# Design review: a nanobody against a bacterial GIY-YIG nuclease superfamily protein

Target sequence: MLLQVSMMYVYILKSLKIPERYYVGSTHDLKRRLKEHNAGYSHHTNRYKPWRIELYLGFTDERKARKFETYLKSGSGRAFAKMHF

Starting nanobody (VHH): QVQLQESGGGLVQAGGSLRLSCAASGRTSSINEMAWFRQTPGKEREFVAAIDFVLEVTLYADSVKGRLTISRGNAKNTVSLQMNVLKPDDTAVYYCAAHDPLYINGYRYWGQGTQVTVSS

A model of the two together, with the target as the first chain:
């Protein structure tokens, strides 16, 4: 059996409807989560669908992924993302 | 460094079909996503459809779901837009766009556009 690493992704979506709108989230499955956002299953993202993935970062440690997600959702993290992404 | 060339535009009657094509040439090795946008005079450019080659995901504007289909062409970095049941509201210049992950913030490369005119 080959080694299988379970990755947690922290991702940034950008709205194709309203270009300035972006959303930060995390998931084990980027493709499925993107489909869910674009199908309107999330209150936070339905208004600005469709979304595309601008970037994602993979973490082997889920706690670090959640910390980074929390950072990107903070005031300083939003400023960082707006400046660099 | 990347050039996009649209083809397939023209005049079509309402209810008809049209197939647009876009080919990327030049330094295309990093292109991971291609898209179609459209624009009518006096309005901002509007998203139509996109295909992500890495994640293998297609995306559509709500206004075109079920009528327009983006697909990967036979040649590398080629996409097409199959347009069915066309309406006069679909009249626009259609632009091909490409995302290069080396250049963060959306689509860096754009074609010159191809006119689609749908008559009633």
């Amino acid at each position: 059996m080959l080694l299988q690493v379970s990755m947690m992704y922290v991702y940034i979506l950008k709205s194709l409807k309203i270009p300035e709108r972006y959303y930060v989230g995390s998931t084990h499955d980027l493709k499925r989560r993107l489909k869910e956002h674009n199908a309107g299953y999330s209150h936070h993202t339905n208004r600005y669908k469709p979304w595309r993935i601008e970037l994602y970062l993979g973490f082997t440690d889920e706690r670090k992924a959640r910390k980074f997600e929390t950072y990107l959702k903070s005031g300083s993290g939003r400023a960082f993302a707006k400046m660099h992404f | 460094q990347v050039q996009l060339q649209e083809s397939g535009g023209g005049l079509v009657q309402a209810g008809g079909s049209l197939r647009l094509s876009c080919a990327a040439s030049g330094r295309t090795s990093s292109i991971n996503e291609m898209a179609w946008f459209r624009q009518t005079p006096g309005k901002e450019r509007e998203f139509v459809a996109a295909i992500d080659f890495v994640l293998e995901v297609t995306l559509y504007a709500d206004s075109v779901k079920g009528r327009l289909t983006i697909s990967r062409g036979n040649a590398k970095n080629t996409v097409s837009l199959q347009m069915n049941v066309l309406k006069p509201d679909d009249t626009a210049v259609y632009y091909c766009a490409a995302h290069d992950p080396l250049y963060i913030n959306g689509y860096r490369y754009w074609g010159q556009g191809t006119q689609v005119t749908v008559s009633s």

The site on this GIY-YIG family protein centered on a strand carrying target Arg52, Ile53 and Glu54, flanked by loop residues Leu16, Pro50 and Phe85 and a helix bearing Leu30 and Lys31. All three of the binder's CDR loops met target Arg52, while its framework Phe47 rested on target Leu16 and Pro50.

All structures and outcomes here were computed, and experiments might show otherwise. Numbering is sequential along each chain, with no antibody scheme, and residues belong to the binder unless assigned to the target.

## Glu56→Asp and Tyr107→Val

Glu56 in CDR2 made a backbone hydrogen bond to target Lys31, and Tyr107 in CDR3 lay against target Leu16 and Arg52. Were both substitutions adopted, the prediction ran, the target would be held far more weakly.

The mutant had no reliable pose. Losing the aromatic ring may have uncovered a useful patch, but neither substitution was tested alone. The starting design remained the incumbent, the best so far.

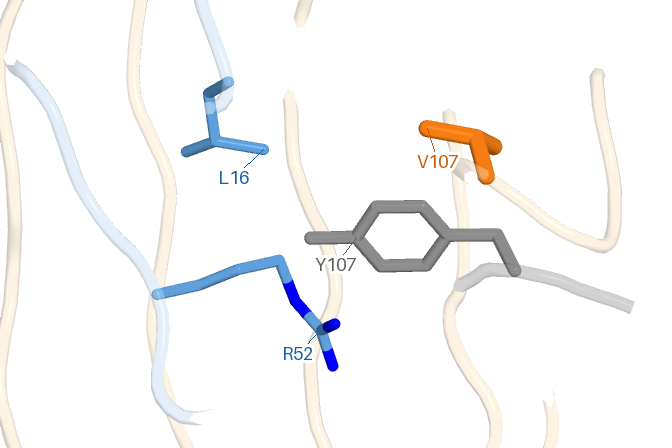
Tyr107→Val beside target Leu16 and Arg52, with the old side chain gray, the new one orange and target residues blue. Here and below, any dashes link polar atoms that lie close in one sampled model; only those that persist from model to model count as bonds in the text.

## Ile104→Ser

Ile104 in CDR3 leaned on target Phe85. Serine, when placed in the incumbent, shifted predicted binding unfavorably.

No dependable complex emerged, and the mutant was dropped. At this stage the loop may have relied on its nonpolar contact with that ring.

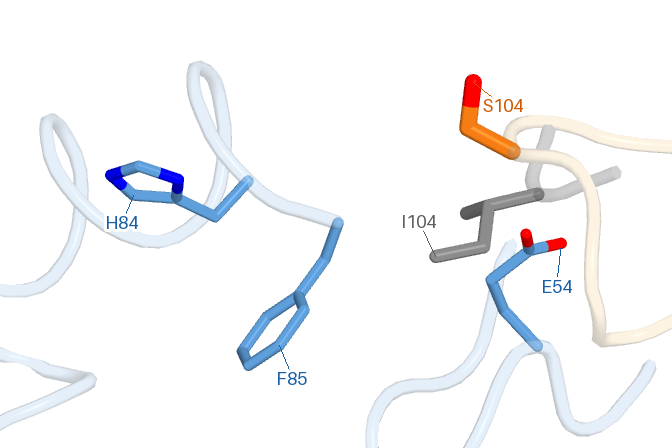
Ile104→Ser with target Glu54, His84 and Phe85.

## Ile104→Thr and Asn105→Ser

Beside Ile104 and its contact with target Phe85, Asn105 hydrogen-bonded to target Lys14. The paired substitutions were flagged as probably neutral for predicted affinity.

Ser105 kept the hydrogen bond, while Thr104 grazed target Glu54, His84 and Phe85. Threonine, branched like isoleucine, may have been a closer substitute than serine, or Ser105 may have compensated. The incumbent stayed.

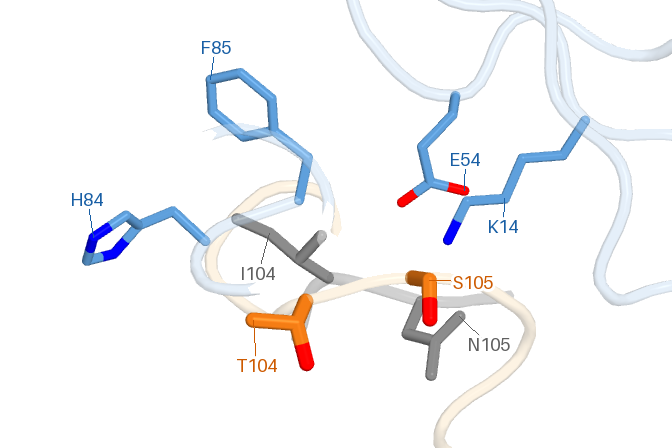
Ile104→Thr and Asn105→Ser with target Lys14, Glu54, His84 and Phe85.

## Asn105→Arg

Asn105, the partner of target Lys14, was next replaced alone. Compared with the incumbent, the binder carrying arginine showed a gain in predicted affinity.

Arg105 hydrogen-bonded to target Tyr22 and to the backbone of target Ala81, Lys82 and Phe85, and also lay against that phenylalanine. Its long reach and multiple donors probably suited the exposed carbonyls at the target's C-terminal end. Although Tyr107 lost contact with target Leu16, this mutant became the incumbent.

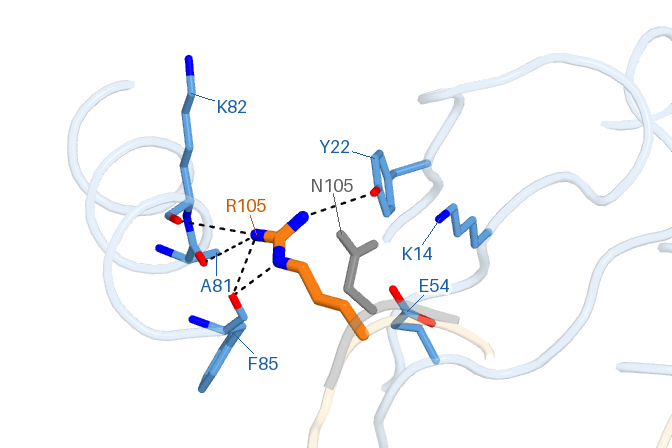
Asn105→Arg with target Lys14, Tyr22, Glu54, Ala81, Lys82 and Phe85.

## Glu33→Tyr

Glu33 in CDR1 formed a salt bridge with target Arg52. Substituting tyrosine was expected to weaken binding.

The pose shifted. Tyr33 settled against target Leu16 and Arg52, Asp52 took over the salt bridge, and Phe47 and Ala50 gained contacts. However, Leu55, Glu56 and Val57 lost their hold on target Leu30 and Lys31. Accommodating the ring apparently cost CDR2 its place on the helix, and tyrosine was not kept.

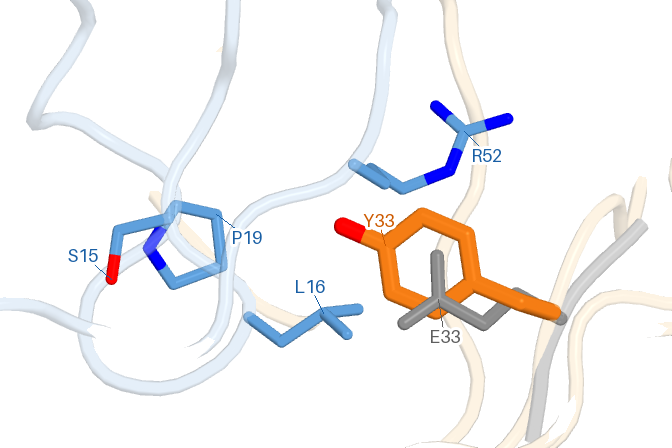
Glu33→Tyr with target Ser15, Leu16, Pro19 and Arg52, the old binder laid onto the new pose.

## Glu33→Leu

Leucine offered a nonpolar replacement for the same glutamate facing target Arg52. With this substitution, modelled binding suffered severely.

The mutant could not be placed with confidence and was discarded. Leucine can form neither a salt bridge nor a side-chain hydrogen bond, which may explain why it fared even worse than tyrosine.

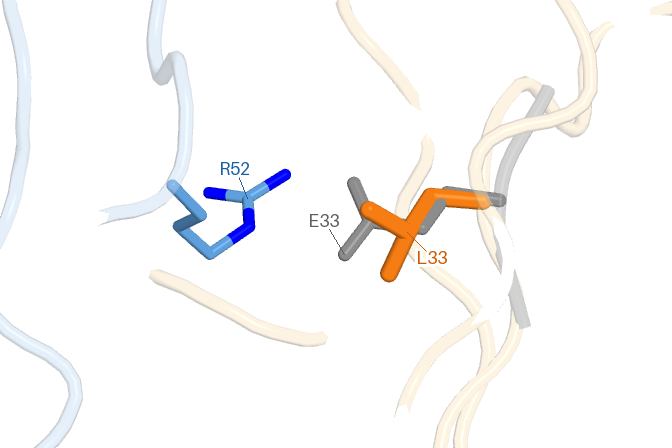
Glu33→Leu with target Arg52, the mutant laid onto the earlier design's pose.

## Val57→Trp

Val57 in CDR2 sat against target Lys31. With tryptophan adopted there, the target was predicted to be held much more weakly.

No convincing pose was found. The indole was probably too large for the space beside the helix, and valine stayed.

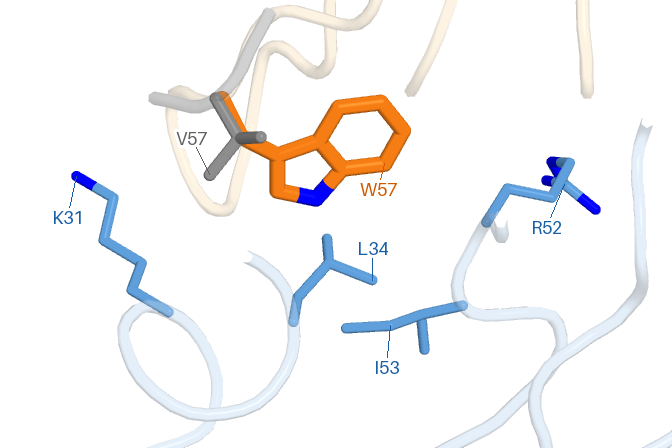
Val57→Trp with target Lys31, Leu34, Arg52 and Ile53.

## Leu55→Arg and Leu59→Ile

In CDR2, Leu55 contacted target Leu30 and Leu59 contacted target Arg52. The two substitutions, placed in the incumbent, shifted computed binding sharply for the worse.

Without a reliable pose, the cause remained open. Arginine may have been unwelcome near target Leu30 and Lys31, or isoleucine's branch near the backbone may have fitted poorly. Neither was retained.

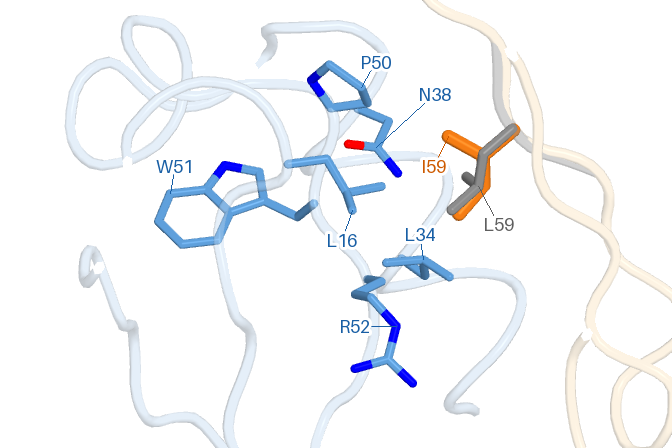
Leu59→Ile with target Leu16, Leu34, Asn38, Pro50, Trp51 and Arg52, the mutant laid onto the earlier design's pose.

## Leu59→Gln

This mutant changed only Leu59, which lay along target Arg52. It was flagged for a large predicted loss of affinity.

The complex was too uncertain to interpret, and leucine stayed. Because glutamine is similar in size but polar, the result suggested a need for hydrophobic packing here.

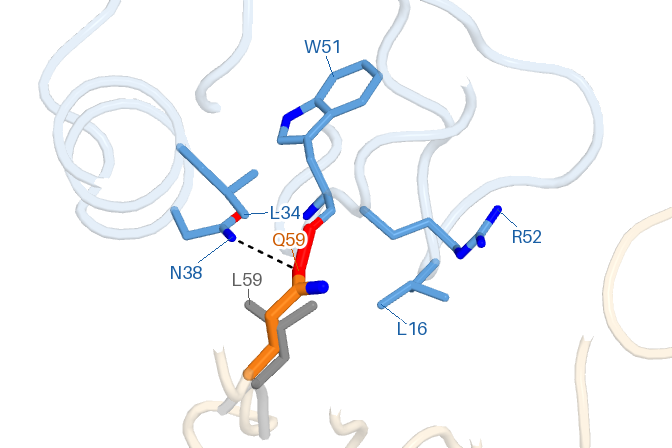
Leu59→Gln with target Leu16, Leu34, Asn38, Trp51 and Arg52.

## Glu33→Gln and Leu59→Met

Both original residues engaged target Arg52, Glu33 by charge and Leu59 by packing. Relative to the incumbent, the double mutant showed higher computed affinity.

Gln33 hydrogen-bonded to the backbone of target Ile53, and Met59 spanned target Leu16 and Arg52. Leu55 gained packing and a backbone hydrogen bond with target Lys31, and Val57 reached target Leu34. Three other contacts lapsed: Glu56's bond to target Lys31, framework Asp62's salt bridge with target Lys49, and Arg105's packing against target Phe85.

An amide can donate a hydrogen bond that glutamate cannot, and flexible methionine may have fitted the patch better, but the credit could not be divided. Both were carried forward.

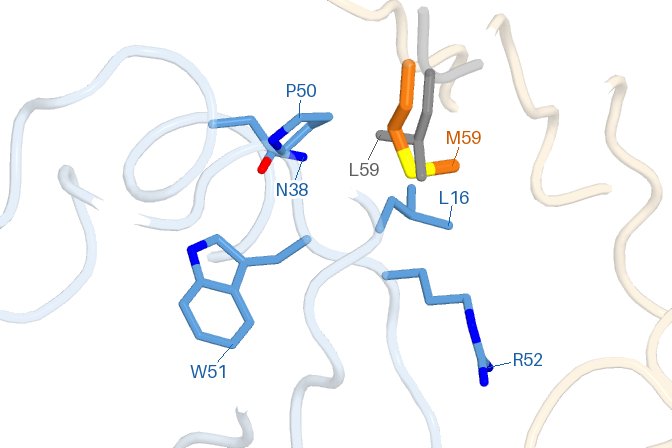
Leu59→Met with target Leu16, Asn38, Pro50, Trp51 and Arg52.

## Arg105→Glu

In the new incumbent, Arg105 made a backbone hydrogen bond to target Glu54. Reversing its charge was expected to leave binding about as it was.

Glu105 only brushed target Glu54, while Ile104 gained packing there. Gly106 lost its bond to that residue, and Leu55 its packing against target Lys31. These contacts did not explain the tolerance, though positive charge seemed dispensable in this background. Arginine stayed.

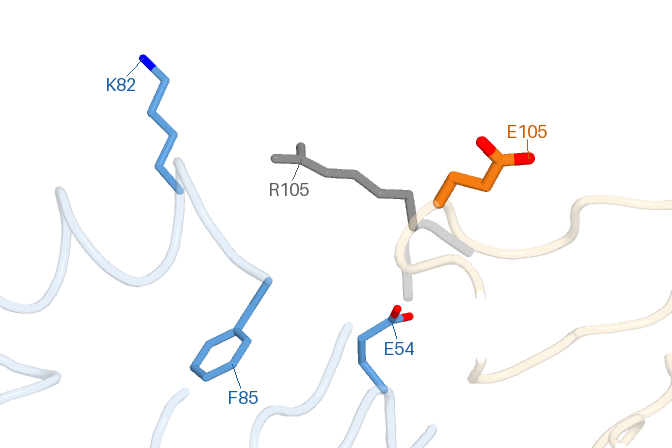
Arg105→Glu with target Glu54, Lys82 and Phe85.

## Ala50→Leu

Ala50 in CDR2 lay just within reach of target Leu16. When it became leucine, predicted binding suffered greatly.

The mutant yielded no trustworthy pose and was set aside. Alanine's light contact probably reflected a tight space with little room to fill.

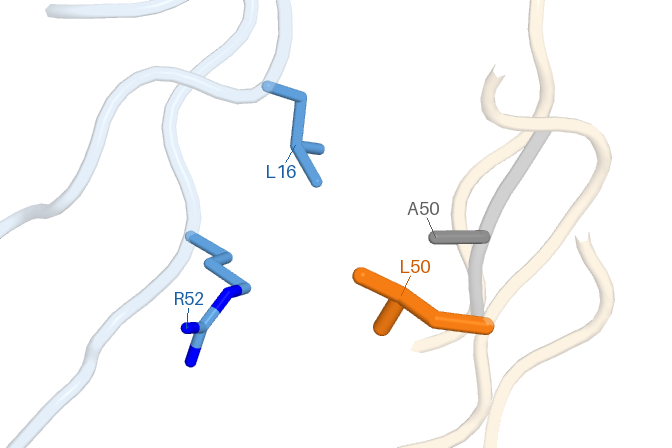
Ala50→Leu with target Leu16 and Arg52.

## Ile104→Ser alongside Gln33, Met59 and Arg105

Ile104 still rested on target Phe85 when serine was tried again. Were it adopted now, the target was predicted to be held more tightly.

Ser104 merely skimmed target Glu54, but Arg105 regained its packing against target Phe85, and Gln33 closed against target Arg52. Leu55's packing on target Lys31 and Arg105's backbone bond to target Glu54 were lost. The smaller side chain plausibly let arginine take over the phenylalanine, a role the earlier Asn105 may have been too short to fill. This mutant became the incumbent.

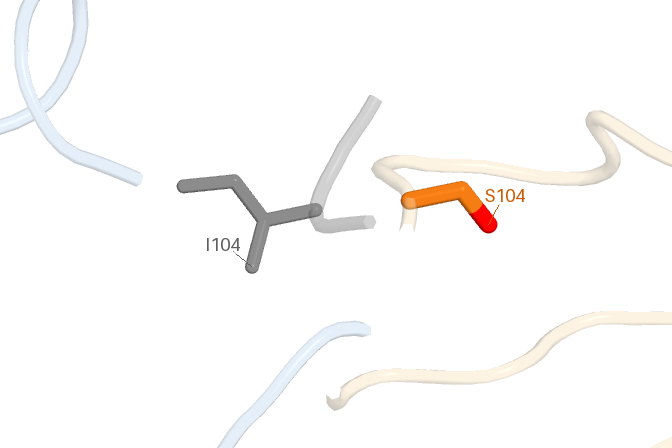
Ile104→Ser, the old binder laid onto the new pose, with no target residue near enough to draw.

## Gly106→Asn

Gly106 in CDR3 made a backbone hydrogen bond to target Glu54. Asparagine, introduced into the incumbent, moved modelled binding in an unfavorable direction.

Asn106 lost that bond and made only glancing contact with target Arg52, to which Arg105 gained a backbone hydrogen bond. Glycine's flexibility may have aligned the loop with the strand, and it was retained.

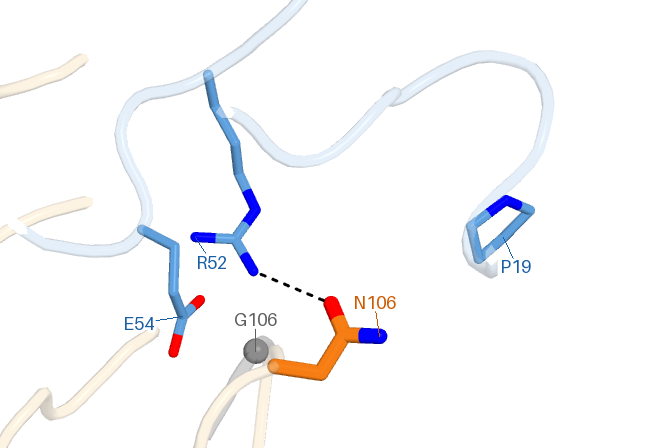
Gly106→Asn with target Pro19, Arg52 and Glu54.

## Val54→Leu and Tyr107→Arg

Val54 in CDR2 lightly touched target Tyr56, while Tyr107 again covered target Leu16 and Arg52. The pair was flagged for a steep drop in predicted affinity.

Leu54 remained marginal, and Arg107 found no stable partner. His99 gained packing against target Arg52, but Arg108 came close to that like charge, and Arg105 lost its bond to the backbone of target Phe85. Lost aromatic packing and repulsion were plausible causes, although Leu54 could not be cleared. Neither substitution was kept.

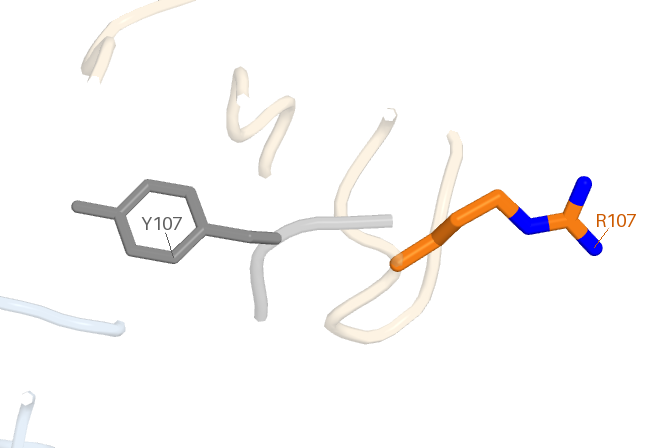
Tyr107→Arg, the old binder laid onto the new pose, with no target residue near enough to draw.

## Glu56→Gln

Glu56 by now only grazed target Lys31. Compared with the incumbent, the glutamine mutant showed essentially no change in predicted affinity.

Gln56 touched the lysine just as lightly, suggesting that charge mattered little here. The incumbent stood.

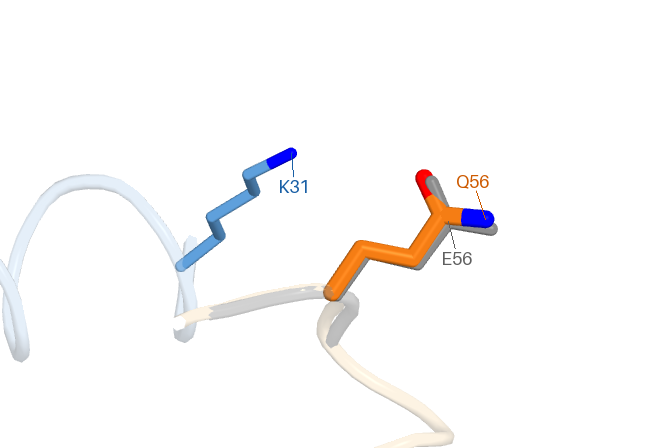
Glu56→Gln with target Lys31.

## Glu33→Gln, Leu59→Met, Ile104→Ser and Asn105→Arg together

The best design overall: QVQLQESGGGLVQAGGSLRLSCAASGRTSSINQMAWFRQTPGKEREFVAAIDFVLEVTMYADSVKGRLTISRGNAKNTVSLQMNVLKPDDTAVYYCAAHDPLYSRGYRYWGQGTQVTVSS

Its predicted binding was far better than that of the starting nanobody, with moderate confidence in the modelled interface.

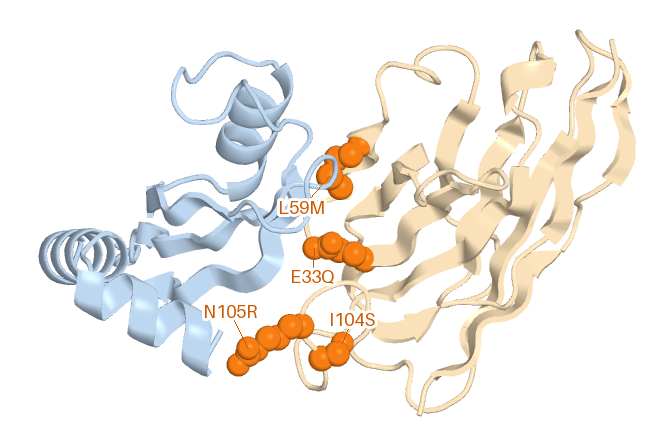
The whole final complex, target pale blue and binder pale orange, with side chains that differ from the start as orange spheres.

The predictions favored hydrophobic and aromatic cover around target Leu16 and Arg52, supplied by Phe47, Met59 and Tyr107. Along the target strand, they favored a modestly sized polar residue at binder position 33, where glutamine bonded to the backbone of target Ile53, and glycine at 106, bonded to target Glu54. At the helix, aliphatic Leu55 met target Leu30, and compact Val57 met target Lys31 and Leu34.

At the target's C-terminal end, Arg105 reached the backbone of target Lys82, Met83 and Phe85, although glutamate had been tolerated in one background. Small Ser104 was favored only after the other three substitutions were in place.

The predictions argued against added bulk at binder positions 50, 57 and 106, leucine or tyrosine at 33, and a polar amide at 59. Replacing Tyr107 also looked risky, though that evidence came only from double mutants.